# Reshaping a minibinder for a Frondihabitans antitoxin-domain protein

Target sequence: MTDEDLGSWDEYVGPFYDTAGVLRLLRMSANDLESLVKIQGVLRLITGDGMVVYPAFQFGSDGTPLPHLREALNCLNSSPSHGWGDALWLNAPEDDLDGLTPAQALRTDRFEEALLFASQAGSVRLS

Starting binder sequence: SDEDFERLMRLLDEAAQVILRLAAEEEHESVREFFRAAKERLERKRKTYSPEQQREMVKDLTEFAERIIA

Here is the predicted structure of the unmutated complex.
Amino acid sequence: MTDEDLGSWDEYVGPFYDTAGVLRLLRMSANDLESLVKIQGVLRLITGDGMVVYPAFQFGSDGTPLPHLREALNCLNSSPSHGWGDALWLNAPEDDLDGLTPAQALRTDRFEEALLFASQAGSVRLS
Amino acid sequence: SDEDFERLMRLLDEAAQVILRLAAEEEHESVREFFRAAKERLERKRKTYSPEQQREMVKDLTEFAERIIA
């Protein structure tokens, strides 16, 4: 890959794993992954052609999930229909976080601020 | 400047269309909600932020939108 002036959305949330890739990354069964998705432990996206993909930004190099991801998704009141909106939210610069994205802030001691903002954003979804 | 804010508003609309082409239809409302909320927040903060805060916010969000579009 030599396109280092990377302007596509795939580069901010990607690479994307398919299901088999995530199962290998996390060393778990398909049933365990489905359970993890149901409890908001991992973010799953659905594309316009019906593919299921998992954005890589939520995983560390060793496969560990983004700290506090489950809490953030719960605060957002996430559902299967919110995957792309959540990916956008997590990766948008937040001026109230001094330009950090919520995903970046979740990795720092400012994670509680990010969760507060997630709760504020999620409250719109309950109405 | 007002010109920079107007450009950012147009870029956010364009970025939304790019994402809508990628996302499954059942996720489209959440995508539209994100961009609508971002624009509303930008309008509110335009009125309350210092010129320096506005400049940084517009710069960061413009880069975000441009990365989506390109």

The target is an antitoxin Xre/MbcA/ParS-like toxin-binding domain-containing protein from Frondihabitans, and the sequence may be just one of its domains. The binder is a three-helix minibinder of 70 residues. All structures and binding effects here are computed, and none is measured.

The site includes a hydrophobic helical surface formed by the target's Trp9, Tyr12, Trp84, Leu88 and Trp89. It also takes in a strand and loop around Ile46 and Gly48, and a loop where Pro93 leads into acidic Glu94, Asp95 and Asp96.

Each round makes one or more swaps in the baseline, the best design so far.

## Round 1: A23K

The binder's Ala23, in the loop after helix 1, rests against the target's Trp84. What happens with lysine here?

Prediction: Computed binding goes down sharply. Lys23 still meets Trp84, but the binder's Ala24 and Glu27 lose their hydrogen bonds to the backbone of target Ile46. The longer side chain probably pushes the loop off that strand.

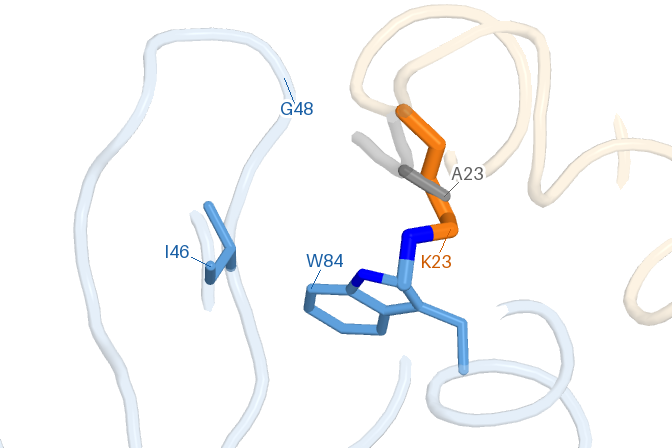
A23K near target Ile46, Gly48 and Trp84, with the old side chain gray, the new one orange and target residues blue. Throughout, dashed lines are the polar contacts of just the one model drawn; a bond that most other predictions lack is treated as absent in the text.

## Round 2: E27S

In helix 2, the binder's Glu27 hydrogen-bonds to the backbone of target Ile46, Gly83 and Trp84 and lies against Ser81 and Trp84. How does a small serine compare?

Prediction: Predicted binding is essentially unchanged. Ser27 keeps only the Trp84 contact, while binder Ser30 gains a hydrogen bond to the backbone of target Gly85. That bond, or relief from burying a charge, may offset the losses.

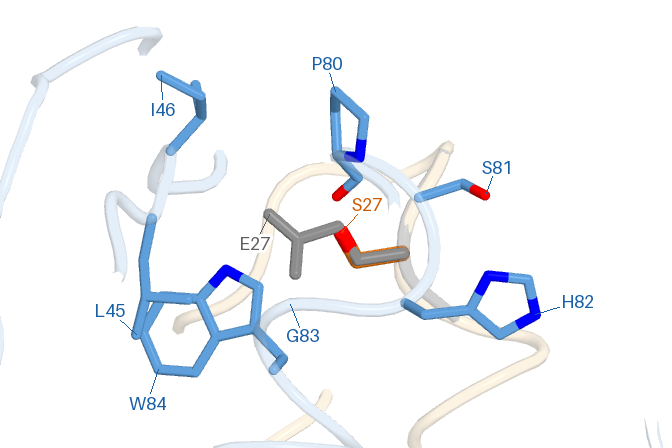
E27S beside target Ile46, Ser81, Gly83 and Trp84.

## Round 3: R41Y

The binder's Arg41, in helix 2, forms a salt bridge with target Glu94. What does tyrosine do there?

Prediction: The variant comes out about level. Tyr41 lies against Glu94 and hydrogen-bonds to it, while binder Lys45 loses its salt bridges to Glu94 and Asp95. A neutral hydrogen-bond donor seems able to stand in for the charge.

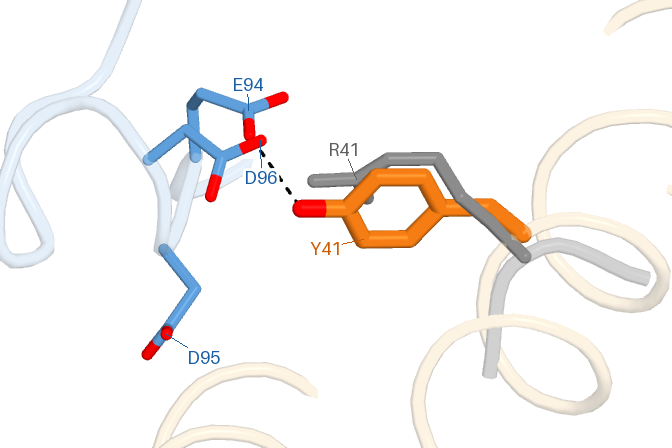
R41Y with target Glu94, Asp95 and Asp96.

## Round 4: E26M + E27V + F34K

Along binder helix 2, Glu26 grazes target Ser81, Glu27 bonds to the target's backbone, and Phe34 sits against target Leu88, Trp89 and Ala92. How do methionine, valine and lysine fare in their places?

Prediction: The set is computed to be strongly unfavorable, and no reliable complex emerges. Putting a charge on the hydrophobic surface that Phe34 covered is a plausible cause, though the swaps cannot be separated.

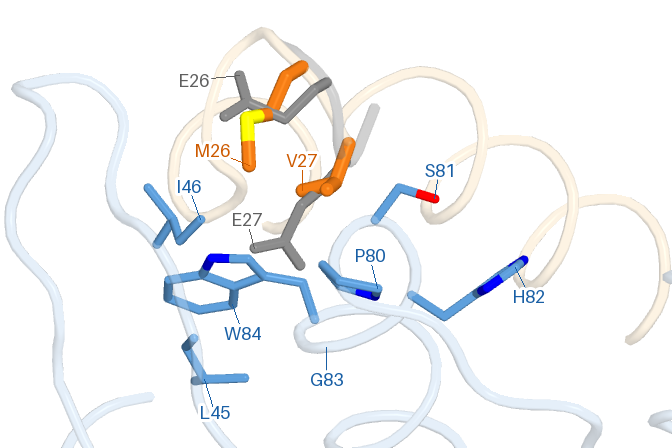
E27V and E26M, overlaid on the baseline's pose, near target Ile46, Ser81 and Trp84.

## Round 5: R67Y

Near the end of helix 3, the binder's Arg67 lies against target Tyr12 and hydrogen-bonds to it. What follows from a swap to tyrosine?

Prediction: Predicted binding is reduced. Tyr67 leaves Tyr12 and only brushes target Gly14 and Pro15. A rigid ring apparently cannot reproduce the reach of arginine's flexible chain and polar tip.

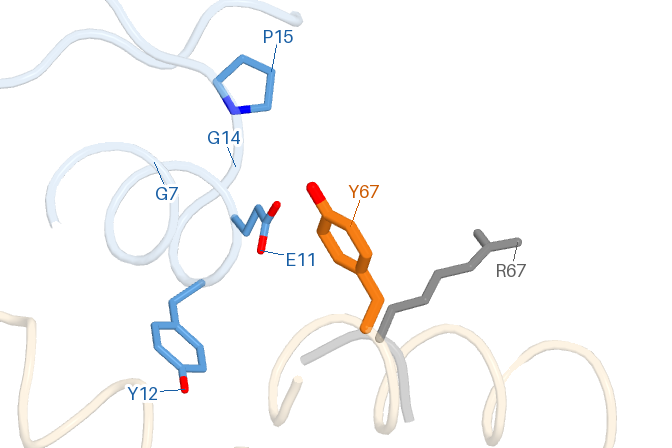
R67Y near target Tyr12, Gly14 and Pro15.

## Round 6: E33Q + I68W + A70E

These binder residues make only glancing contacts: Glu33 in helix 2 with target Val124, Ile68 in helix 3 with Trp9 and Leu88, and terminal Ala70 with Ser8. What is the effect of glutamine, tryptophan and glutamate?

Prediction: The variant comes out behind. Trp68 nestles against target Phe16, Trp84 and Leu88, Gln33 stays marginal, and Glu70 makes no lasting contact. The binder's Ala24 and Glu27 lose their bonds to target Ile46, so the bulky ring may gain its contacts by shifting the whole binder.

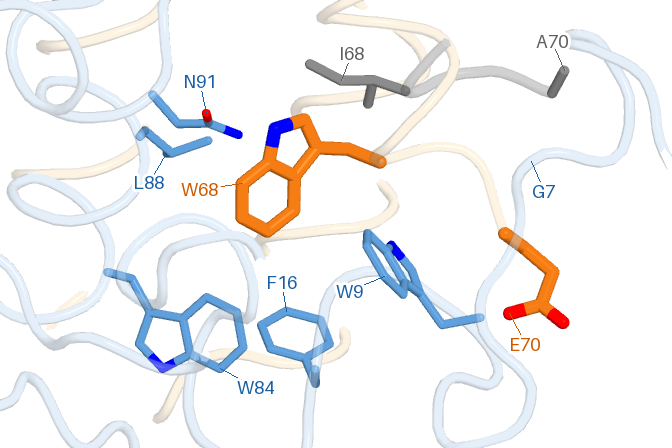
I68W and A70E with target Trp9, Phe16, Trp84 and Leu88.

## Round 7: L22I + K45M + E66D

The binder's Leu22 ends helix 1, touching target Trp84 and bonding backbone to backbone with Gly48. Its Lys45, in helix 2, pairs with target Glu94, Asp95 and Asp96, while its Glu66 has no regular partner. How do isoleucine, methionine and aspartate compare?

Prediction: Computed binding goes down. Ile22 preserves leucine's contacts and Asp66 stays free. Met45 touches target Asp95 but cannot form salt bridges, and binder Tyr49 loses its bond to Asp96. A weaker hold on the acidic loop may be responsible, despite a new bond from binder Ser30 to target Gly85.

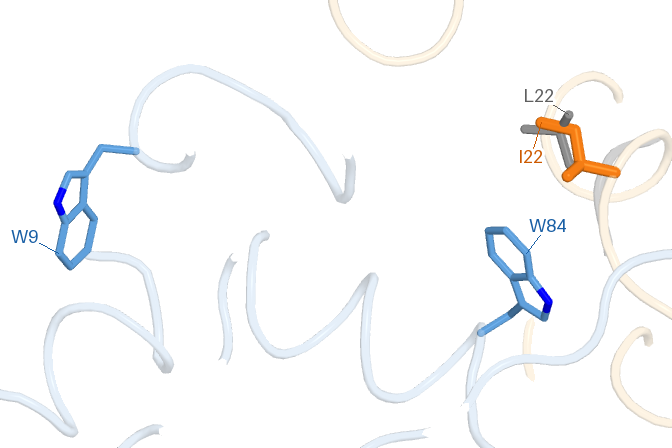
L22I beside target Trp9 and Trp84.

## Round 8: A23R + M57P + R67Q

The binder's Ala23 touches target Trp84, while Met57 and Arg67 in its third helix meet Asp95 and Tyr12. What do arginine, proline and glutamine bring?

Prediction: Predicted binding is greatly reduced, with no dependable placement of the binder. Arg23 may crowd the loop as lysine seemed to, and proline, lacking a backbone NH, could disrupt helix 3. Neither can be singled out.

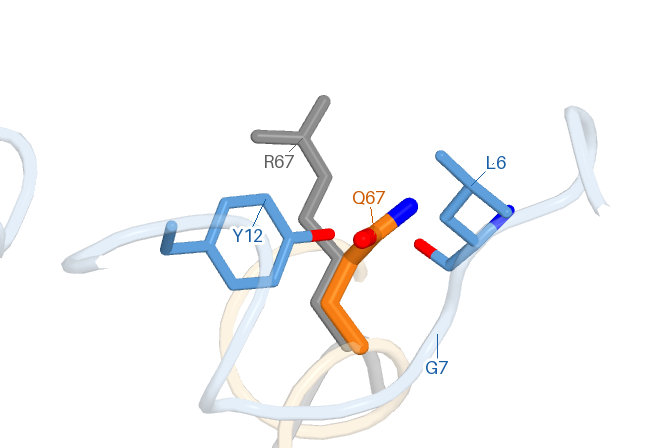
R67Q, overlaid on the baseline's pose, near target Leu6, Gly7 and Tyr12.

## Round 9: R41L + K45M + F64L

The binder's Arg41 and Lys45 form salt bridges to the acidic loop, and its Phe64, in helix 3, covers target Asn91, Ala92 and Pro93. What if all three become aliphatic?

Prediction: The variant falls far behind, and its bound position is uncertain. Unlike Tyr41, neither Leu41 nor Met45 offers a hydrogen-bond donor to the carboxylates. Leu64 may add to the cost by covering less surface.

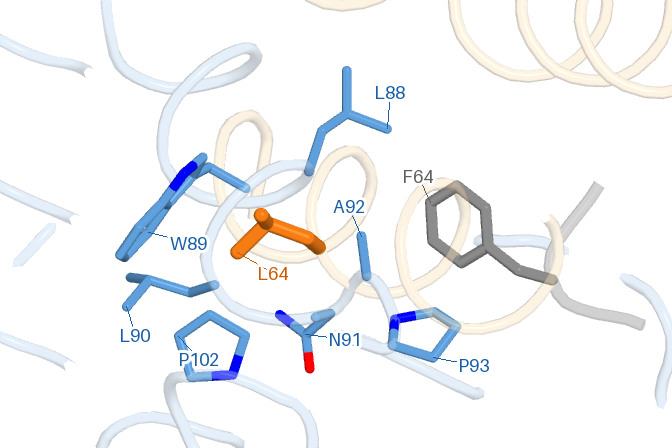
F64L, overlaid on the baseline's pose, near target Asn91, Ala92 and Pro93.

## Round 10: A24G

In the loop after helix 1, the binder's Ala24 touches target Ile46 and shares a backbone hydrogen bond with it. What does removing its methyl group do?

Prediction: Predicted binding is improved, and A24G enters the baseline. Gly24 keeps the backbone bond, and binder Glu26 now leans on Ile46, although binder Val31 loses contact with target Leu88. Glycine's small size and conformational freedom probably let the loop settle against the strand.

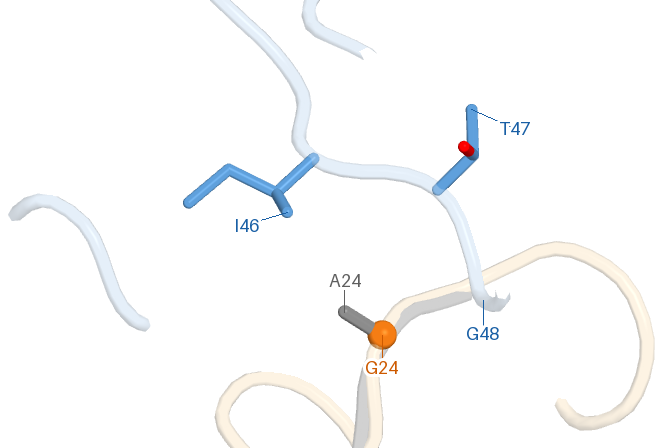
A24G beside target Ile46, Thr47 and Gly48.

## Round 11: Y49L + D60R + E63R

The binder's Tyr49, in the loop before helix 3, hydrogen-bonds to target Asp95 and Asp96. Within that helix, Asp60 touches target Pro93 and Glu63 has no lasting contact. How do a leucine and two arginines fare?

Prediction: The trio comes out ahead and is carried forward. Arg60 spans target Pro93 and Gly99, Arg63 stays free, and Leu49 only skims Asp95. Binder Lys45 also loses its salt bridge to Glu94. The contacts hardly explain the gain, but replacing two acids with bases may suit this negatively charged region.

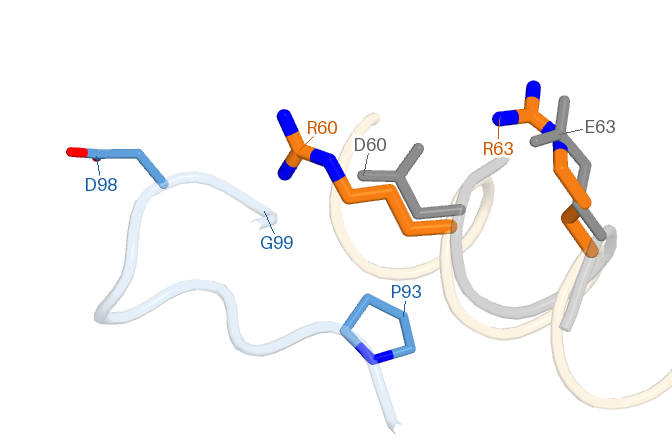
D60R and E63R near target Pro93, Asp98 and Gly99.

## Round 12: E27V + F64W + I68L

The binder's Glu27 bonds to the backbone of target Ile46, Gly83 and Trp84. Its Phe64 touches target Tyr12 and Asn91 through Pro93, and its Ile68 touches Trp9 and makes a backbone bond to Ser8. What comes of valine, tryptophan and leucine?

Prediction: Computed binding drops steeply. Val27 makes no hydrogen bonds, Trp64 retains only target Ala92 and Pro93, and Leu68 moves to Glu11 and Tyr12. Binder Gly24 also lets go of target Ile46. Such scattered losses suggest a shifted binder, with no one swap clearly responsible.

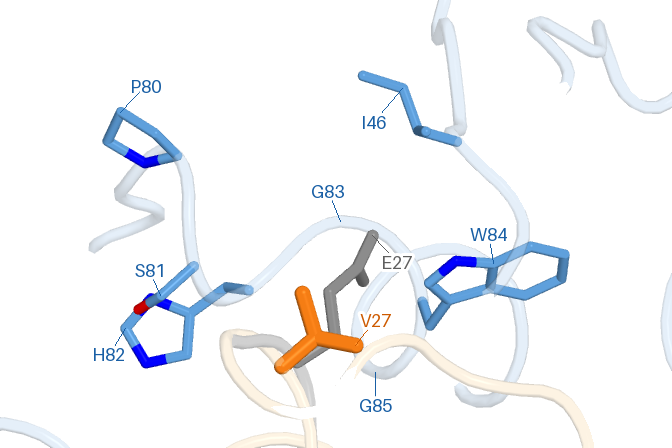
E27V with target Ile46, Ser81, Gly83 and Trp84.

## Round 13: E27Q + A38L + Q53R

The binder's Glu27 sits among target Ile46, Ser81, Gly83 and Trp84. Its Ala38 in helix 2 and Gln53 in helix 3 have no regular target partners. How do glutamine, leucine and arginine compare?

Prediction: The combination is computed to be favorable and becomes the baseline. Gln27 hydrogen-bonds to the backbone of target Ile46, Pro80 and Trp84, and Arg53 adds a salt bridge and a backbone hydrogen bond to Asp95. Leu38 stays off the target. Binder Ser30 gains target Gly85 and Val31 regains Leu88, while Leu61 loosens from Pro93. An amide that both donates and accepts hydrogen bonds may suit this pocket, but the credit belongs to the set.

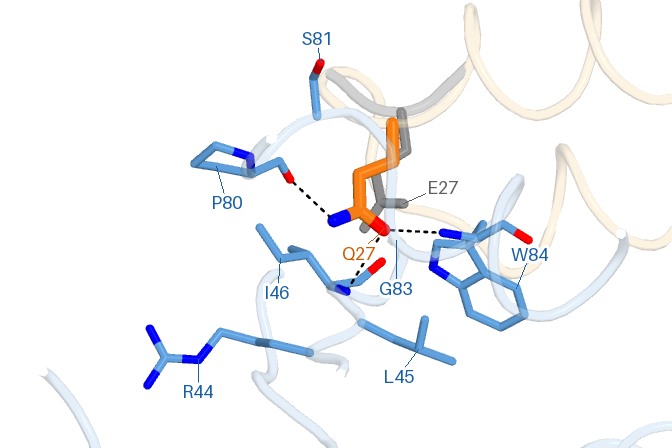
E27Q among target Ile46, Pro80, Ser81 and Trp84.

## Round 14: I19L + A23K + R53T

In helix 1, the binder's Ile19 contacts target Trp9, Trp84 and Leu88. Its Ala23 touches Trp84, and its Arg53 holds Asp95. What happens with leucine, lysine and threonine?

Prediction: Predicted binding is much reduced. Leu19 and Lys23 lose target Trp84, and Thr53 loses Asp95. The backbone bonds from binder Leu22 to target Gly48 and from Gly24 to Ile46 also disappear. The loop's retreat resembles that with A23K alone, making lysine a likely contributor.

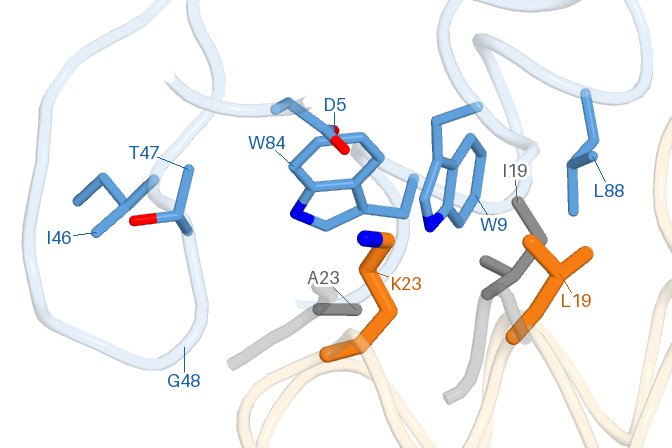
I19L and A23K near target Trp9, Gly48, Trp84 and Leu88.

## Round 15: I19H + Q27M + K45R

The binder's Ile19 lies on the hydrophobic surface, Gln27 bonds to the target's backbone, and Lys45 pairs with target Asp95 and Asp96. How do histidine, methionine and arginine do?

Prediction: This set is computed to be highly unfavorable, and the binder has no well-defined position. Arg45 preserves the charge, so suspicion falls more on polar His19 in a nonpolar setting and nonpolar Met27 among polar backbone groups.

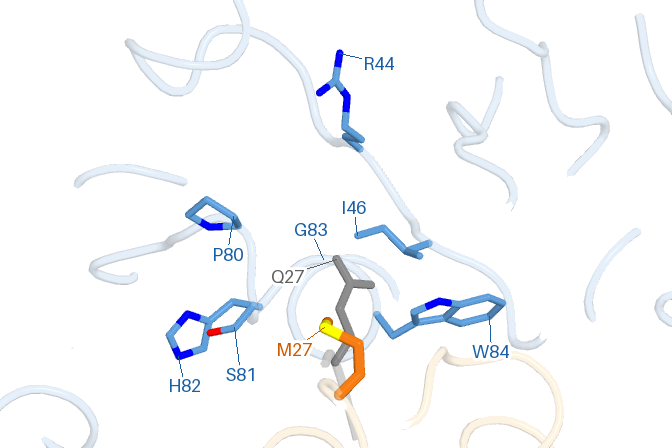
Q27M, overlaid on the baseline's pose, near target Ile46, Pro80 and Trp84.

## Round 16: S30F + R53Y + L61M

The binder's Ser30, in helix 2, touches target His82 and bonds to the backbone of Ser81 and Gly85. In helix 3, its Arg53 pairs with target Asp95 and its Leu61 grazes Pro93. What do phenylalanine, tyrosine and methionine change?

Prediction: The design lands well behind the baseline. Phe30 lies against target Ser81 and His82 without hydrogen bonds, Tyr53 loses Asp95, and Met61 engages Pro93. Binder Ile19 also parts from target Trp84, and Gly24 from Thr47. The ring at position 30 may prop the interface open.

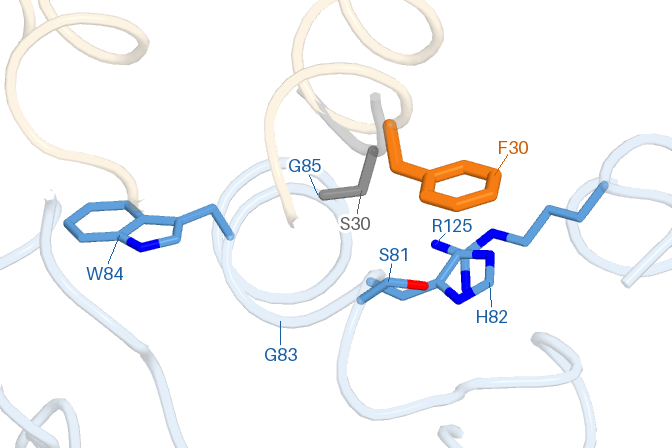
S30F beside target Ser81, His82 and Gly85.

## Round 17: Q27R + L49R + R67I

The binder's Gln27 bonds to target Ile46, Pro80 and Trp84, its Leu49 skims Asp95, and its Arg67 rests on Tyr12. What is the result of two arginines and an isoleucine?

Prediction: Computed binding goes down by a wide margin. Binder Arg49 and Arg53 gain salt bridges to target Asp95 and Asp98, respectively. However, Arg27 makes none of glutamine's hydrogen bonds, Ile67 loses target Tyr12, and binder Gly24 detaches from Ile46 and Thr47. Extra charge pairing apparently cannot offset those losses.

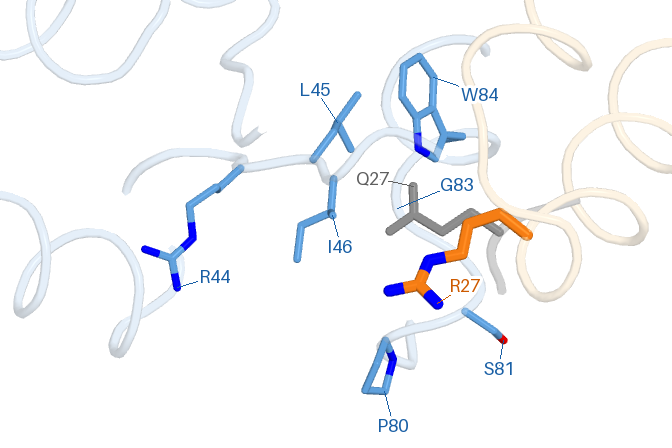
Q27R near target Ile46, Pro80, Ser81 and Trp84.

## Round 18: F34L + R41L + L61G

The binder's Phe34 covers target Leu88, Trp89 and Ala92, its Arg41 pairs with Glu94 and Asp96, and its Leu61 lightly contacts Pro93. How do two leucines and a glycine compare?

Prediction: Predicted binding is severely reduced, and no trustworthy complex is found. Leu34 offers less hydrophobic surface, Leu41 cannot bond to the acids, and Gly61 may destabilize helix 3. Any of these could contribute.

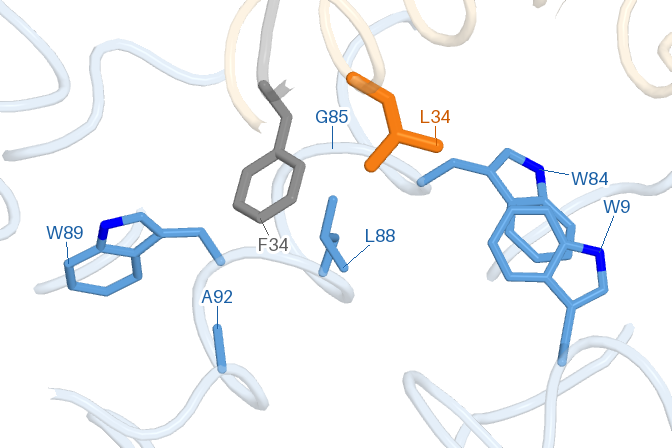
F34L, overlaid on the baseline's pose, near target Leu88, Trp89 and Ala92.

## Round 19: E33F + R60M + A70V

The binder's Glu33 and Ala70 have no lasting target contacts, while its Arg60 lies along target Pro93 and Gly99. What do phenylalanine, methionine and valine do here?

Prediction: Computed binding holds about steady, so the baseline stays. Phe33 reaches target Val124 and Arg125, Met60 adds Glu94 and Asp95 to arginine's contacts, and Val70 meets Ser8. Binder Phe64 loses target Asn91. The added contacts may be too exposed to matter, and a positive charge at position 60 seems dispensable.

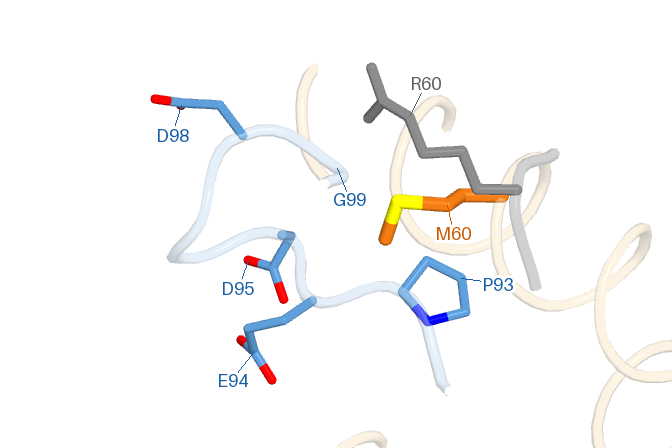
R60M with target Pro93, Glu94, Asp95 and Gly99.

## The resulting design

The best design carries A24G + E27Q + A38L + Y49L + Q53R + D60R + E63R. Its predicted binding is greatly improved over the start, and its interface is modelled with confidence.

Final binder sequence: SDEDFERLMRLLDEAAQVILRLAGEEQHESVREFFRALKERLERKRKTLSPERQREMVKRLTRFAERIIA

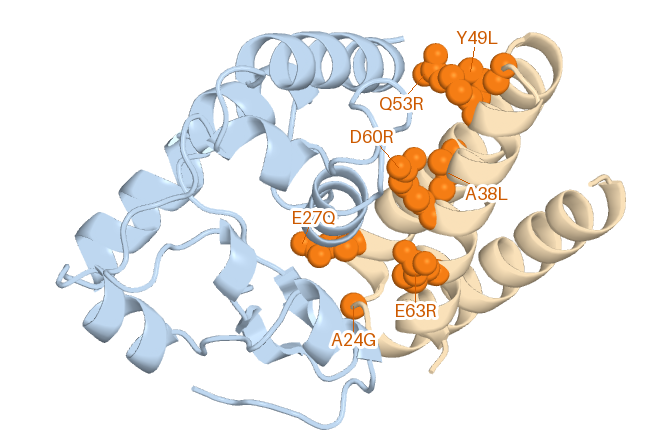
The whole final complex, with the target pale blue, the binder pale orange and side chains that differ from the start as orange spheres.

## What does this target want from a binder?

The predictions favor a compact loop against the target's Ile46 to Gly48, with alanine at binder position 23, glycine at 24, and backbone hydrogen bonds from Leu22 and Gly24. Long side chains at 23 are best avoided. Losing the bonds to this strand repeatedly accompanies weaker computed binding, even when other contacts appear.

Around the target's Pro80 to Gly85, they favor modest polar side chains: glutamine at binder position 27 and serine at 30. Glutamate and serine are also tolerated at 27. Valine, methionine or arginine there, and phenylalanine at 30, appear only in unfavorable combinations.

The binder's hydrophobic Ile19, Val31, Phe34 and Phe35 cover the surface around target Trp84 and Leu88. Phe64 covers target Asn91 through Pro93, and arginine is preferred to tyrosine at position 67, beside target Tyr12. The predictions favor keeping these, although positions 19, 34 and 64 change only alongside other swaps, and 31 and 35 are untested.

Facing the target's Glu94 to Asp96, the predictions favor basic or hydrogen-bonding side chains: arginine or tyrosine at binder position 41, lysine at 45 and arginine at 53. Designs with purely aliphatic residues at 41 or 45 come out behind, and extra hydrophobic contact at the rim brings no clear predicted gain.